# Substitutions in a nanobody against a Pedobacter acyl carrier protein

Target, acyl carrier protein from Pedobacter: MPELNNTEIIELLRAKIADHVKIEIDQVDPARNLDEIGLSSLQAVIISGELEDVLEVEIDPMIMFENKTINEVAEKIMQLTNG

Starting nanobody, numbered sequentially along its chain: QVQLQESGGGLVQPGGSLRLSCAASGSISSLLLTGWYRQPPGKQREWVATIIDEGLTVYADSVKGRFAISRDNAKNTVYLQMNDLKPEDTAVYYCNAKDDDGISWGQGTQVTVSS

Predicted starting complex, target first:
């Protein structure tokens, strides 16, 4: 089971978002509002499933809608992996 | 923002079935995601199942194969069919929905699985 720290989860999220939205990873600011990045609702659900596969933890598909930023999503994911 | 109301909860024996309904105020076809959650006694609310407008369904491992989420756009209703119920399924069940304005939650309906 991979055990990632907060920074690694943030970078994983940034990479997944950049790939799905087709932008450079340096354009994916972890403090920026996710609504402003151009991610569709379907893409957000797909990313949550990809994270679930990588991290081997159940992830609520609403996670990227319940949290404003990548930083907040990563914090929630840390709670799931630690709880 | 849509208003949601759950119904269909009750007392059932282990191995039994219940069908929960989540009625939406307004067109359900404008909802991007709808889902079911549950809060067992004295515990945090946990995710159960989600359906998106394309009919993609996903489930928590603890209910996979036993529960089925569906939606009926004509009735503006999301359902949770719960089969082979177990005492650990006892909880208040909530539905939620995501639209362009945000996430809306229902009031909850009690499900008790007890012999």
């Amino acid at each position: 089971m991979p055990e990632l720290n907060n920074t690694e989860i943030i970078e994983l999220l940034r990479a997944k978002i950049a790939d799905h939205v087709k932008i450079e990873i340096d354009q994916v600011d972890p403090a920026r509002n996710l609504d402003e990045i151009g991610l569709s609702s379907l893409q957000a659900v797909i990313i949550s499933g990809e994270l679930e596969d990588v991290l081997e933890v159940e992830i609520d598909p609403m996670i990227m809608f319940e949290n404003k930023t990548i930083n907040e999503v990563a914090e929630k994911i840390m709670q799931l992996t630690n709880g | 923002q849509v208003q949601l109301q759950e119904s269909g909860g009750g007392l059932v024996q282990p191995g039994g079935s219940l069908r929960l309904s989540c009625a939406a105020s307004g067109s359900i076809s404008s909802l991007l995601l709808t889902g079911w959650y549950r809060q067992p006694p004295g515990k945090q609310r946990e995710w159960v199942a989600t359906i998106i407008d394309e009919g993609l369904t996903v489930y928590a491992d603890s209910v996979k194969g036993r529960f089925a989420i569906s939606r009926d756009n004509a009735k503006n209703t999301v359902y949770l069919q719960m089969n082979d119920l177990k005492p650990e399924d006892t909880a208040v069940y909530y539905c939620n929905a995501k639209d362009d304005d945000g996430i809306s939650w229902g009031q909850g309906t009690q499900v008790t699985v007890s012999s």

All structures and binding outcomes here are computed predictions, and none comes from an assay.

## L33W and T50N

The L33W/T50N mutant is one to drop: it is predicted to bind worse than the starting design, which remains the template. In the binder, CDR1 residue L33 lies against target V45, P61, M62 and F65, while CDR2 residue T50 meets target P61. The mutant cannot be placed reliably on the target. Tryptophan may crowd this nonpolar patch, or asparagine may suit the proline poorly, but the two effects cannot be separated.

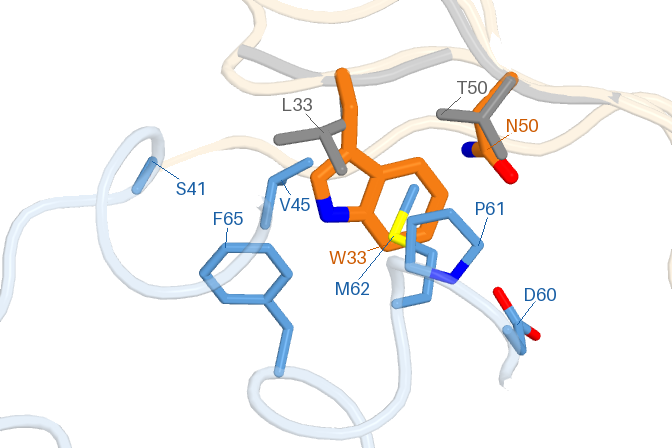
L33W and T50N laid onto the template's pose near target V45, P61, M62 and F65, with old side chains gray, new ones orange and target residues blue. Here and below, any dashes link polar atoms that lie close in one sampled model; the description keeps to bonds found in a majority of the models.

## N96W

The way I see it, N96W is a loss for predicted binding. The template's N96, in CDR3, only grazes target M62 and E66, and with tryptophan there no dependable binding mode emerges. A light contact need not mean spare room, and the indole ring may simply be too large.

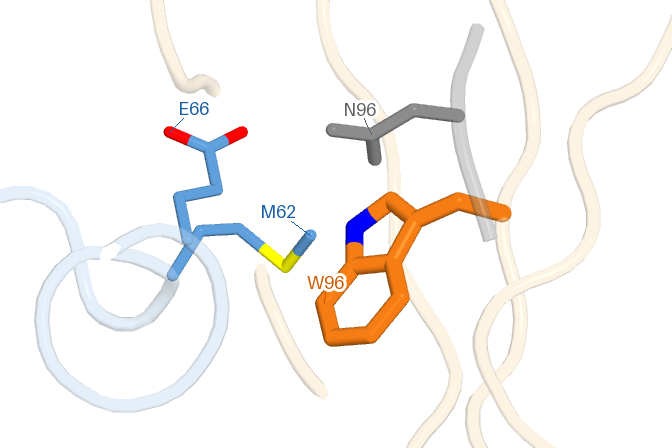
N96W beside target M62 and E66.

## T34I and K98E

I'd call T34I with K98E a loser for modelled binding. Binder T34, in CDR1, just brushes target M62, whereas K98, in CDR3, rests against target M62 and F65. The mutant has no convincing placement. Glutamate reverses the charge near a helix that carries target E66, so repulsion is plausible, although T34I could also contribute.

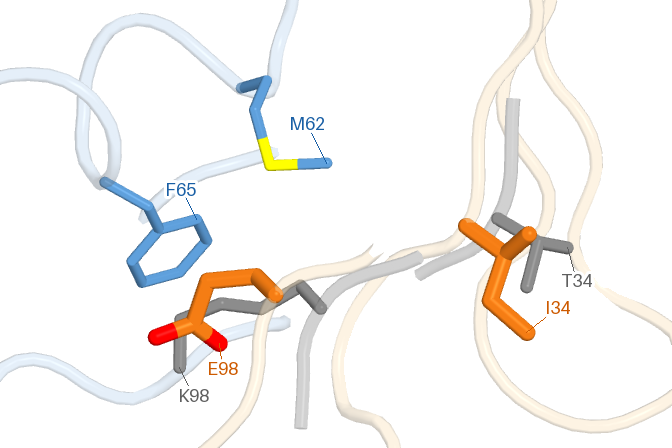
K98E and T34I with target M62 and F65.

## T50D and I103F

Against the template, T50D with I103F is predicted to make a poorer binder. Binder T50 contacts target P61, and CDR3 residue I103 contacts target F65 and E66; where their replacements sit is uncertain. Aspartate would bring a negative charge near target D60, and phenylalanine would need more room than isoleucine. Either could be responsible.

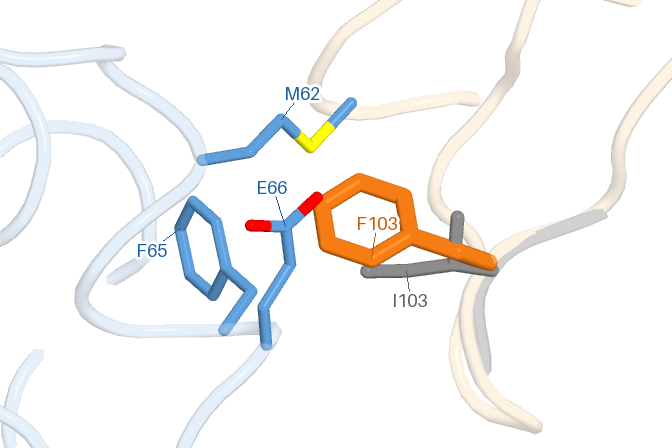
I103F laid onto the template's pose, with target M62, F65 and E66.

## I103M

All told, the I103M mutant is expected to bind more weakly. The template holds I103 against target F65 and E66, but the mutant yields no trustworthy complex. Methionine is also nonpolar, which suggests that shape matters here: a flexible chain may be a poor stand-in for a compact, branched one.

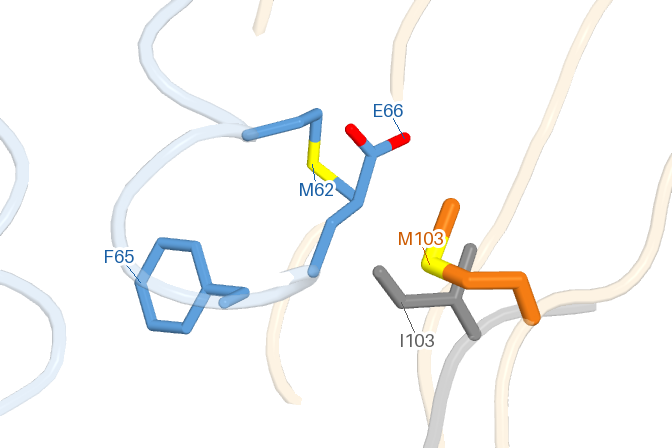
I103M near target M62, F65 and E66.

## N96D and K98R

The N96D/K98R mutant is a drop, with worse computed binding. Binder N96 sits at the fringe of target M62 and E66, and K98 leans on target M62 and F65. After both substitutions, the nanobody's position is unresolved. Arginine keeps the positive charge but has a broader tip, while aspartate may repel target E66. Neither can be blamed alone.

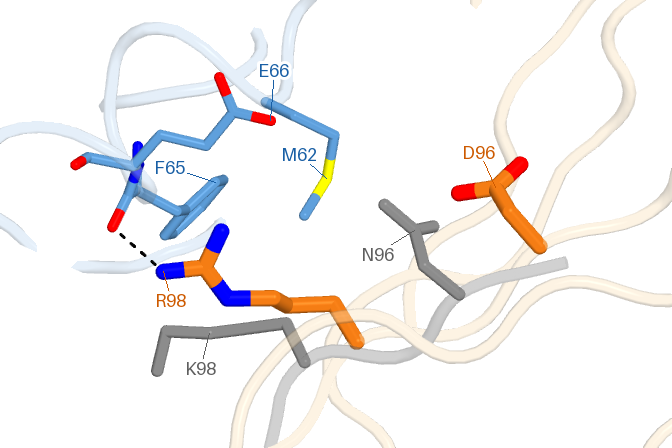
K98R and N96D with target M62, F65 and E66.

## A97F

As I see it, A97F is a gain for predicted binding, and it becomes the template. Binder A97, in CDR3, scarcely reaches target M62, and F97 makes no lasting target contact.

The changes appear elsewhere. Binder L32 trades its packing against target S41 for a backbone hydrogen bond, and binder I52 picks up target S41 and L42. Meanwhile, binder L33 lets go of target V45 and P61. I infer an indirect effect, perhaps a shift in how the loops sit.

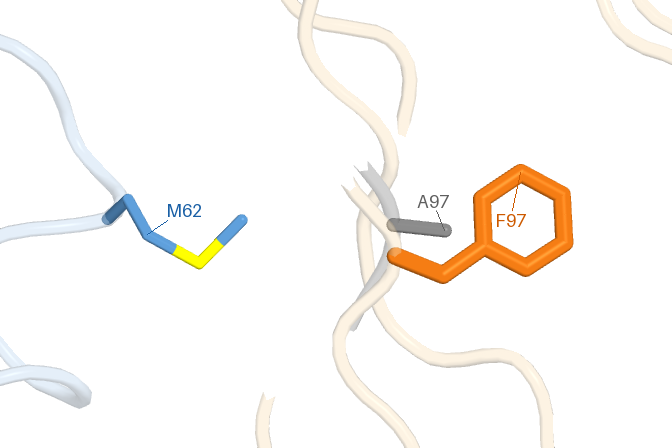
A97F with target M62.

## L32Y

I'd call L32Y neutral for predicted binding, so the template keeps L32. This CDR1 leucine has a backbone hydrogen bond to target S41, whereas tyrosine only skims that serine. The contacts do not explain why the change costs so little.

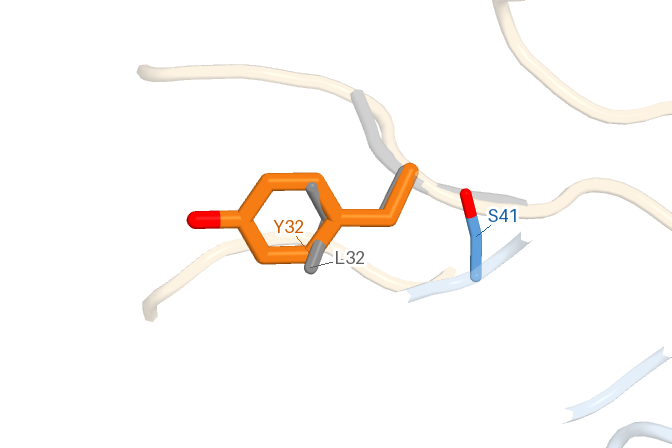
L32Y beside target S41.

## L33M

Against the template, L33M is predicted to give a better binder, and it is carried forward with A97F. Binder L33 touches target M62 and F65; methionine keeps both and also reaches target S41 and P61. Its longer, unbranched chain probably follows this largely nonpolar surface more closely, without the bulk of a ring.

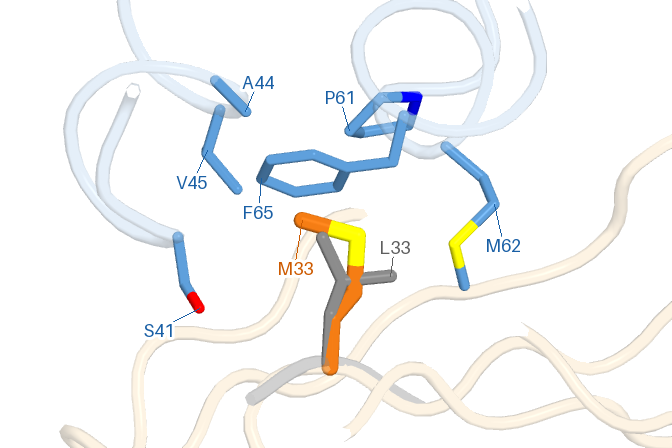
L33M among target S41, A44, V45, P61, M62 and F65.

## I103V

All told, the I103V mutant is expected to bind about as well as the template, which keeps I103. Both side chains contact target M62, F65 and E66. In the mutant, binder N96 also settles against target M62, and binder W105 touches and hydrogen-bonds to target E66, with no net benefit. Valine shares isoleucine's branch at the beta carbon, which may be why it is tolerated where methionine is not.

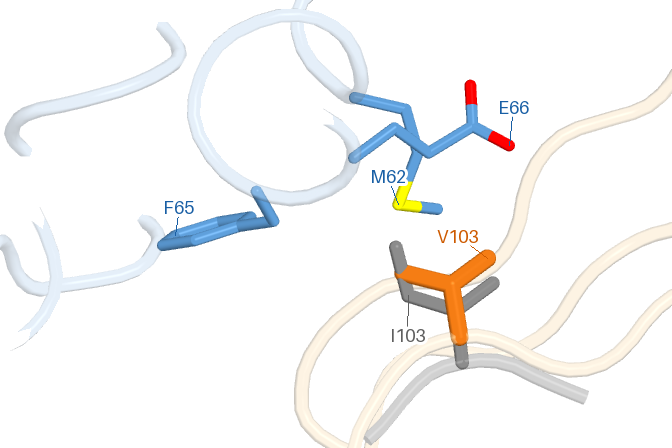
I103V with target M62, F65 and E66.

## M33I

The M33I mutant is one to discard, as it is predicted to bind worse. Isoleucine retains target M62 and F65 but gives up S41 and P61, the very contacts that methionine adds. This supports the idea that binder position 33 needs reach and flexibility as well as nonpolar character.

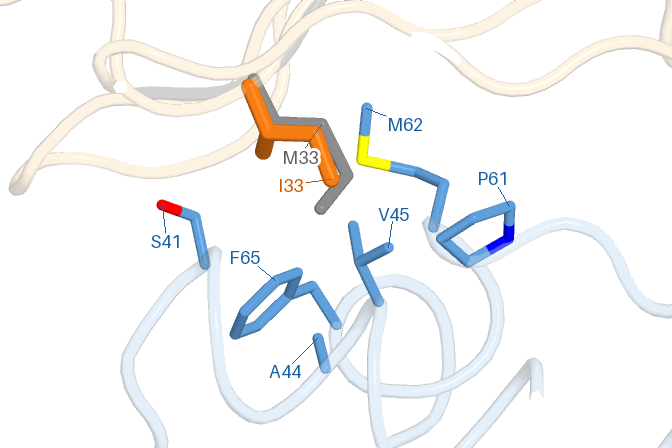
M33I among target S41, A44, V45, P61, M62 and F65.

## K98M

The way I see it, K98M is a loss for modelled binding. Methionine lies against target M62 and F65 just as lysine does, although binder I103 loses its contact with target F65. Lysine may do two jobs, offering its carbon chain to the nonpolar patch and its positive charge to an acidic target. No salt bridge appears, so the role of charge is an inference.

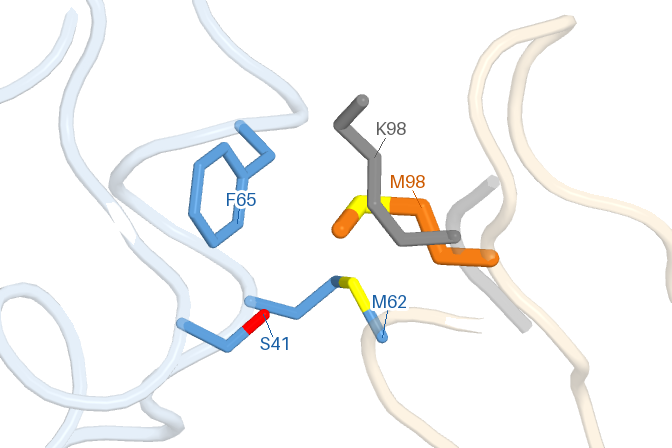
K98M with target S41, M62 and F65.

## L56I and K98D

I'd call L56I with K98D a heavy loser for predicted binding. In the template, CDR2 residue L56 covers target V45, and K98 meets target M62 and F65. The mutant finds no well-defined seat. A short, negative aspartate offers neither lysine's reach nor its charge, which fits the earlier substitutions at 98, but L56I may share the responsibility.

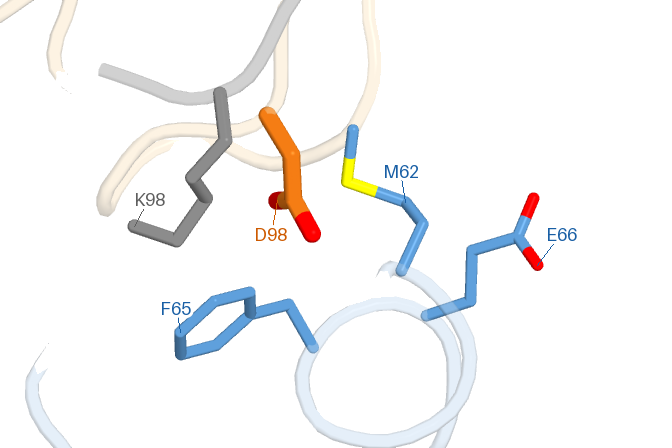
K98D laid onto the template's pose, with target M62, F65 and E66.

## G35D

Against the template, G35D is predicted to leave a far poorer binder. Binder G35, in CDR1, makes only glancing contact with target M62, and the aspartate mutant gives no reliable complex. Replacing glycine probably forces both bulk and charge into a tight space, close to the negative target D60.

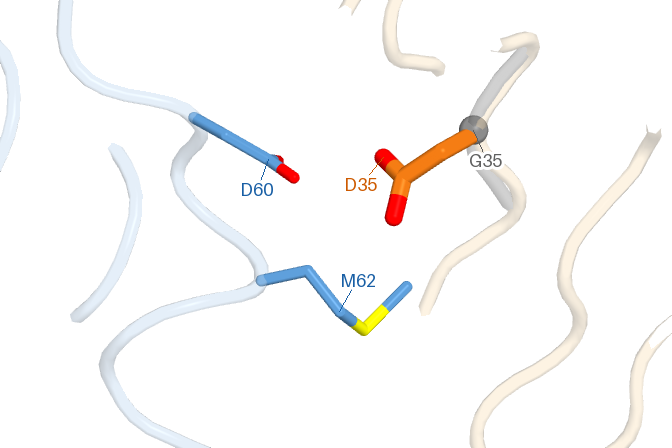
G35D laid onto the template's pose, with target D60 and M62.

## I52M

All told, the I52M mutant is computed to bind far more weakly. This CDR2 position still touches target S41, L42 and V45, but its neighbours suffer. Binder L32 loses its backbone hydrogen bond to target S41, M33 parts from the same serine, and binder T50 leaves target P61. Isoleucine's shape may hold CDR1 and CDR2 at a spacing that methionine cannot maintain.

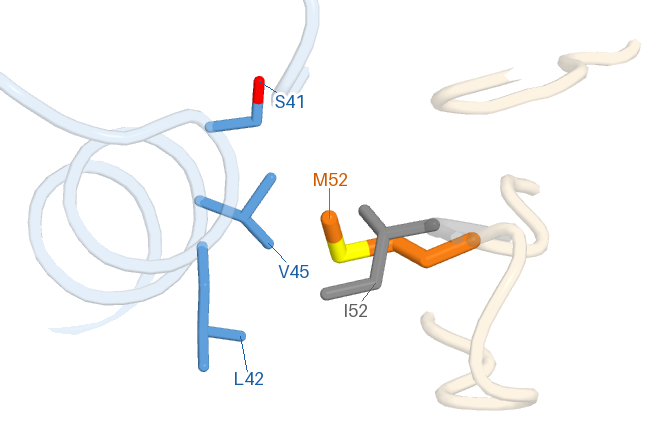
I52M beside target S41, L42 and V45.

## I103Y

The I103Y mutant is a drop, with weaker predicted binding. Tyrosine stays against target E66 and hydrogen-bonds to its backbone, but it lacks isoleucine's contacts with target M62 and F65. Binder D53 and E54 also gain hydrogen bonds to target S41. The new polar contacts apparently do not repay the lost nonpolar ones.

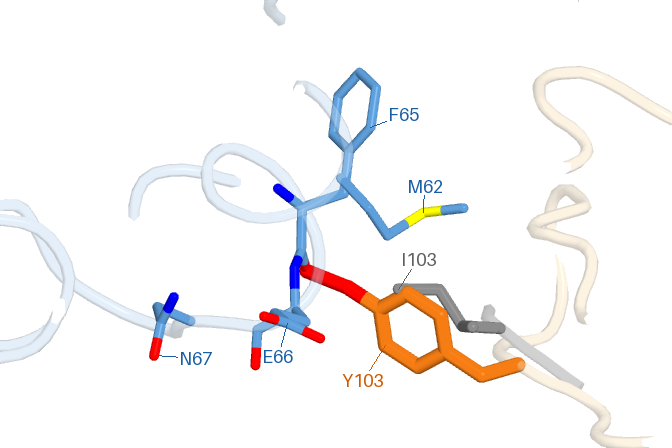
I103Y with target M62, F65, E66 and N67.

## T50I and I52W

To my eye, T50I with I52W is a large loss for predicted binding. Binder T50 rests on target P61, and I52 fits against target S41, L42 and V45. With both replaced, no credible arrangement emerges. Tryptophan is a plausible cause, given the sensitivity of position 52 to shape, but its effect is not isolated from that of T50I.

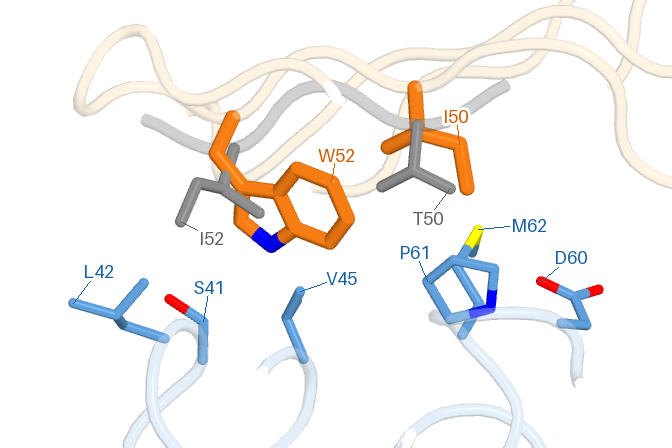
I52W and T50I with target S41, L42, V45, D60, P61 and M62.

## I52L

I'd call I52L a loser for computed binding, though a milder one than I52M. Leucine keeps target S41, L42 and V45. However, binder L32 again loses its backbone hydrogen bond to target S41, binder T50 leaves target P61, and binder D61 no longer nestles against target E58. Merely moving the side chain's branch point seems enough to disturb the wider interface.

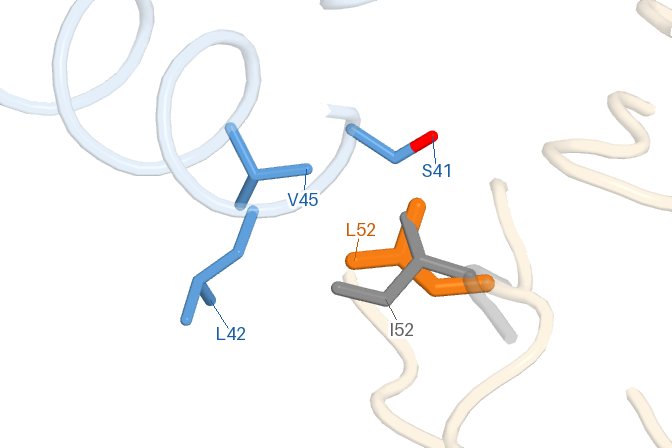
I52L beside target S41, L42 and V45.

## L32E and F97A

Against the template, L32E with F97A is predicted to make a better binder, and both substitutions are kept. Binder E32 preserves the backbone hydrogen bond to target S41, and position 97, now alanine again, still has no persistent target contact. The contacts do not explain the gain, and neither substitution can take the credit alone. Phenylalanine at 97, helpful earlier, is evidently dispensable alongside E32 and M33.

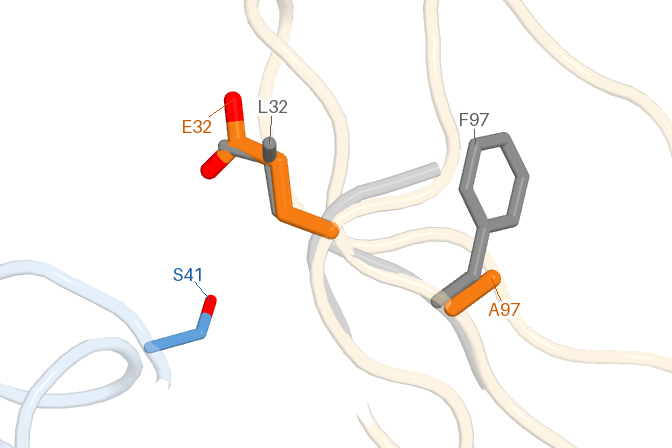
L32E and F97A with target S41.

## The resulting design

The best design overall is this last mutant: QVQLQESGGGLVQPGGSLRLSCAASGSISSLEMTGWYRQPPGKQREWVATIIDEGLTVYADSVKGRFAISRDNAKNTVYLQMNDLKPEDTAVYYCNAKDDDGISWGQGTQVTVSS

Because A97F is reversed, it differs from the start only by L32E and L33M. It is predicted to bind far better than the starting nanobody, with moderate confidence in the modelled interface.

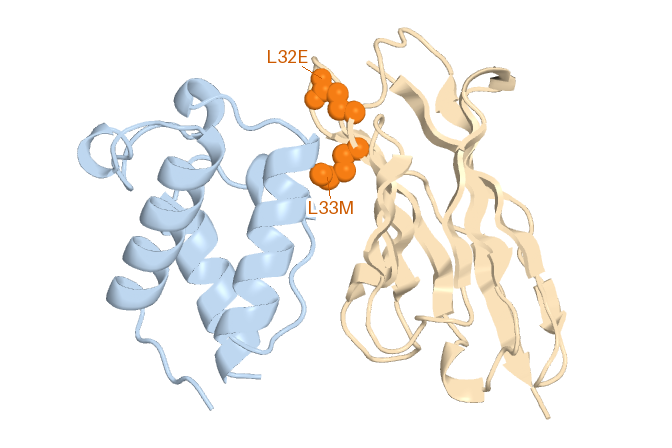
The whole final complex, with the target pale blue, the binder pale orange and the L32E and L33M side chains as orange spheres.

## What this target wants from a binder

The predictions favor closely fitted aliphatic chains over target P61, M62 and F65. At binder position 33, flexible methionine does better than leucine or isoleucine, spanning this patch and reaching target S41. Binder position 103 suits compact, beta-branched isoleucine or valine, and position 98 does best with lysine.

Around target S41 and L42, they favor isoleucine at binder position 52, where even similar side chains disrupt neighbouring contacts. Binder position 32 is more permissive, and carries glutamate with a backbone hydrogen bond to target S41 in the best design. That design also keeps binder T50 on target P61 and binder L56 on target V45. Its framework contributes through residues that are never varied: Y37 hydrogen-bonds to target D60, W47 covers target I59, D60 and P61, and D61 makes a backbone hydrogen bond to target E58 despite their like charges.

The predictions argue against tryptophan at binder position 96, methionine or tyrosine at 103, and aspartate at 35. Acidic residues at 50, 96 and 98 also look unfavorable, although that evidence comes only from paired substitutions. Overall, they favor preserving the fit against target M62 and F65 over trading it for extra hydrogen bonds.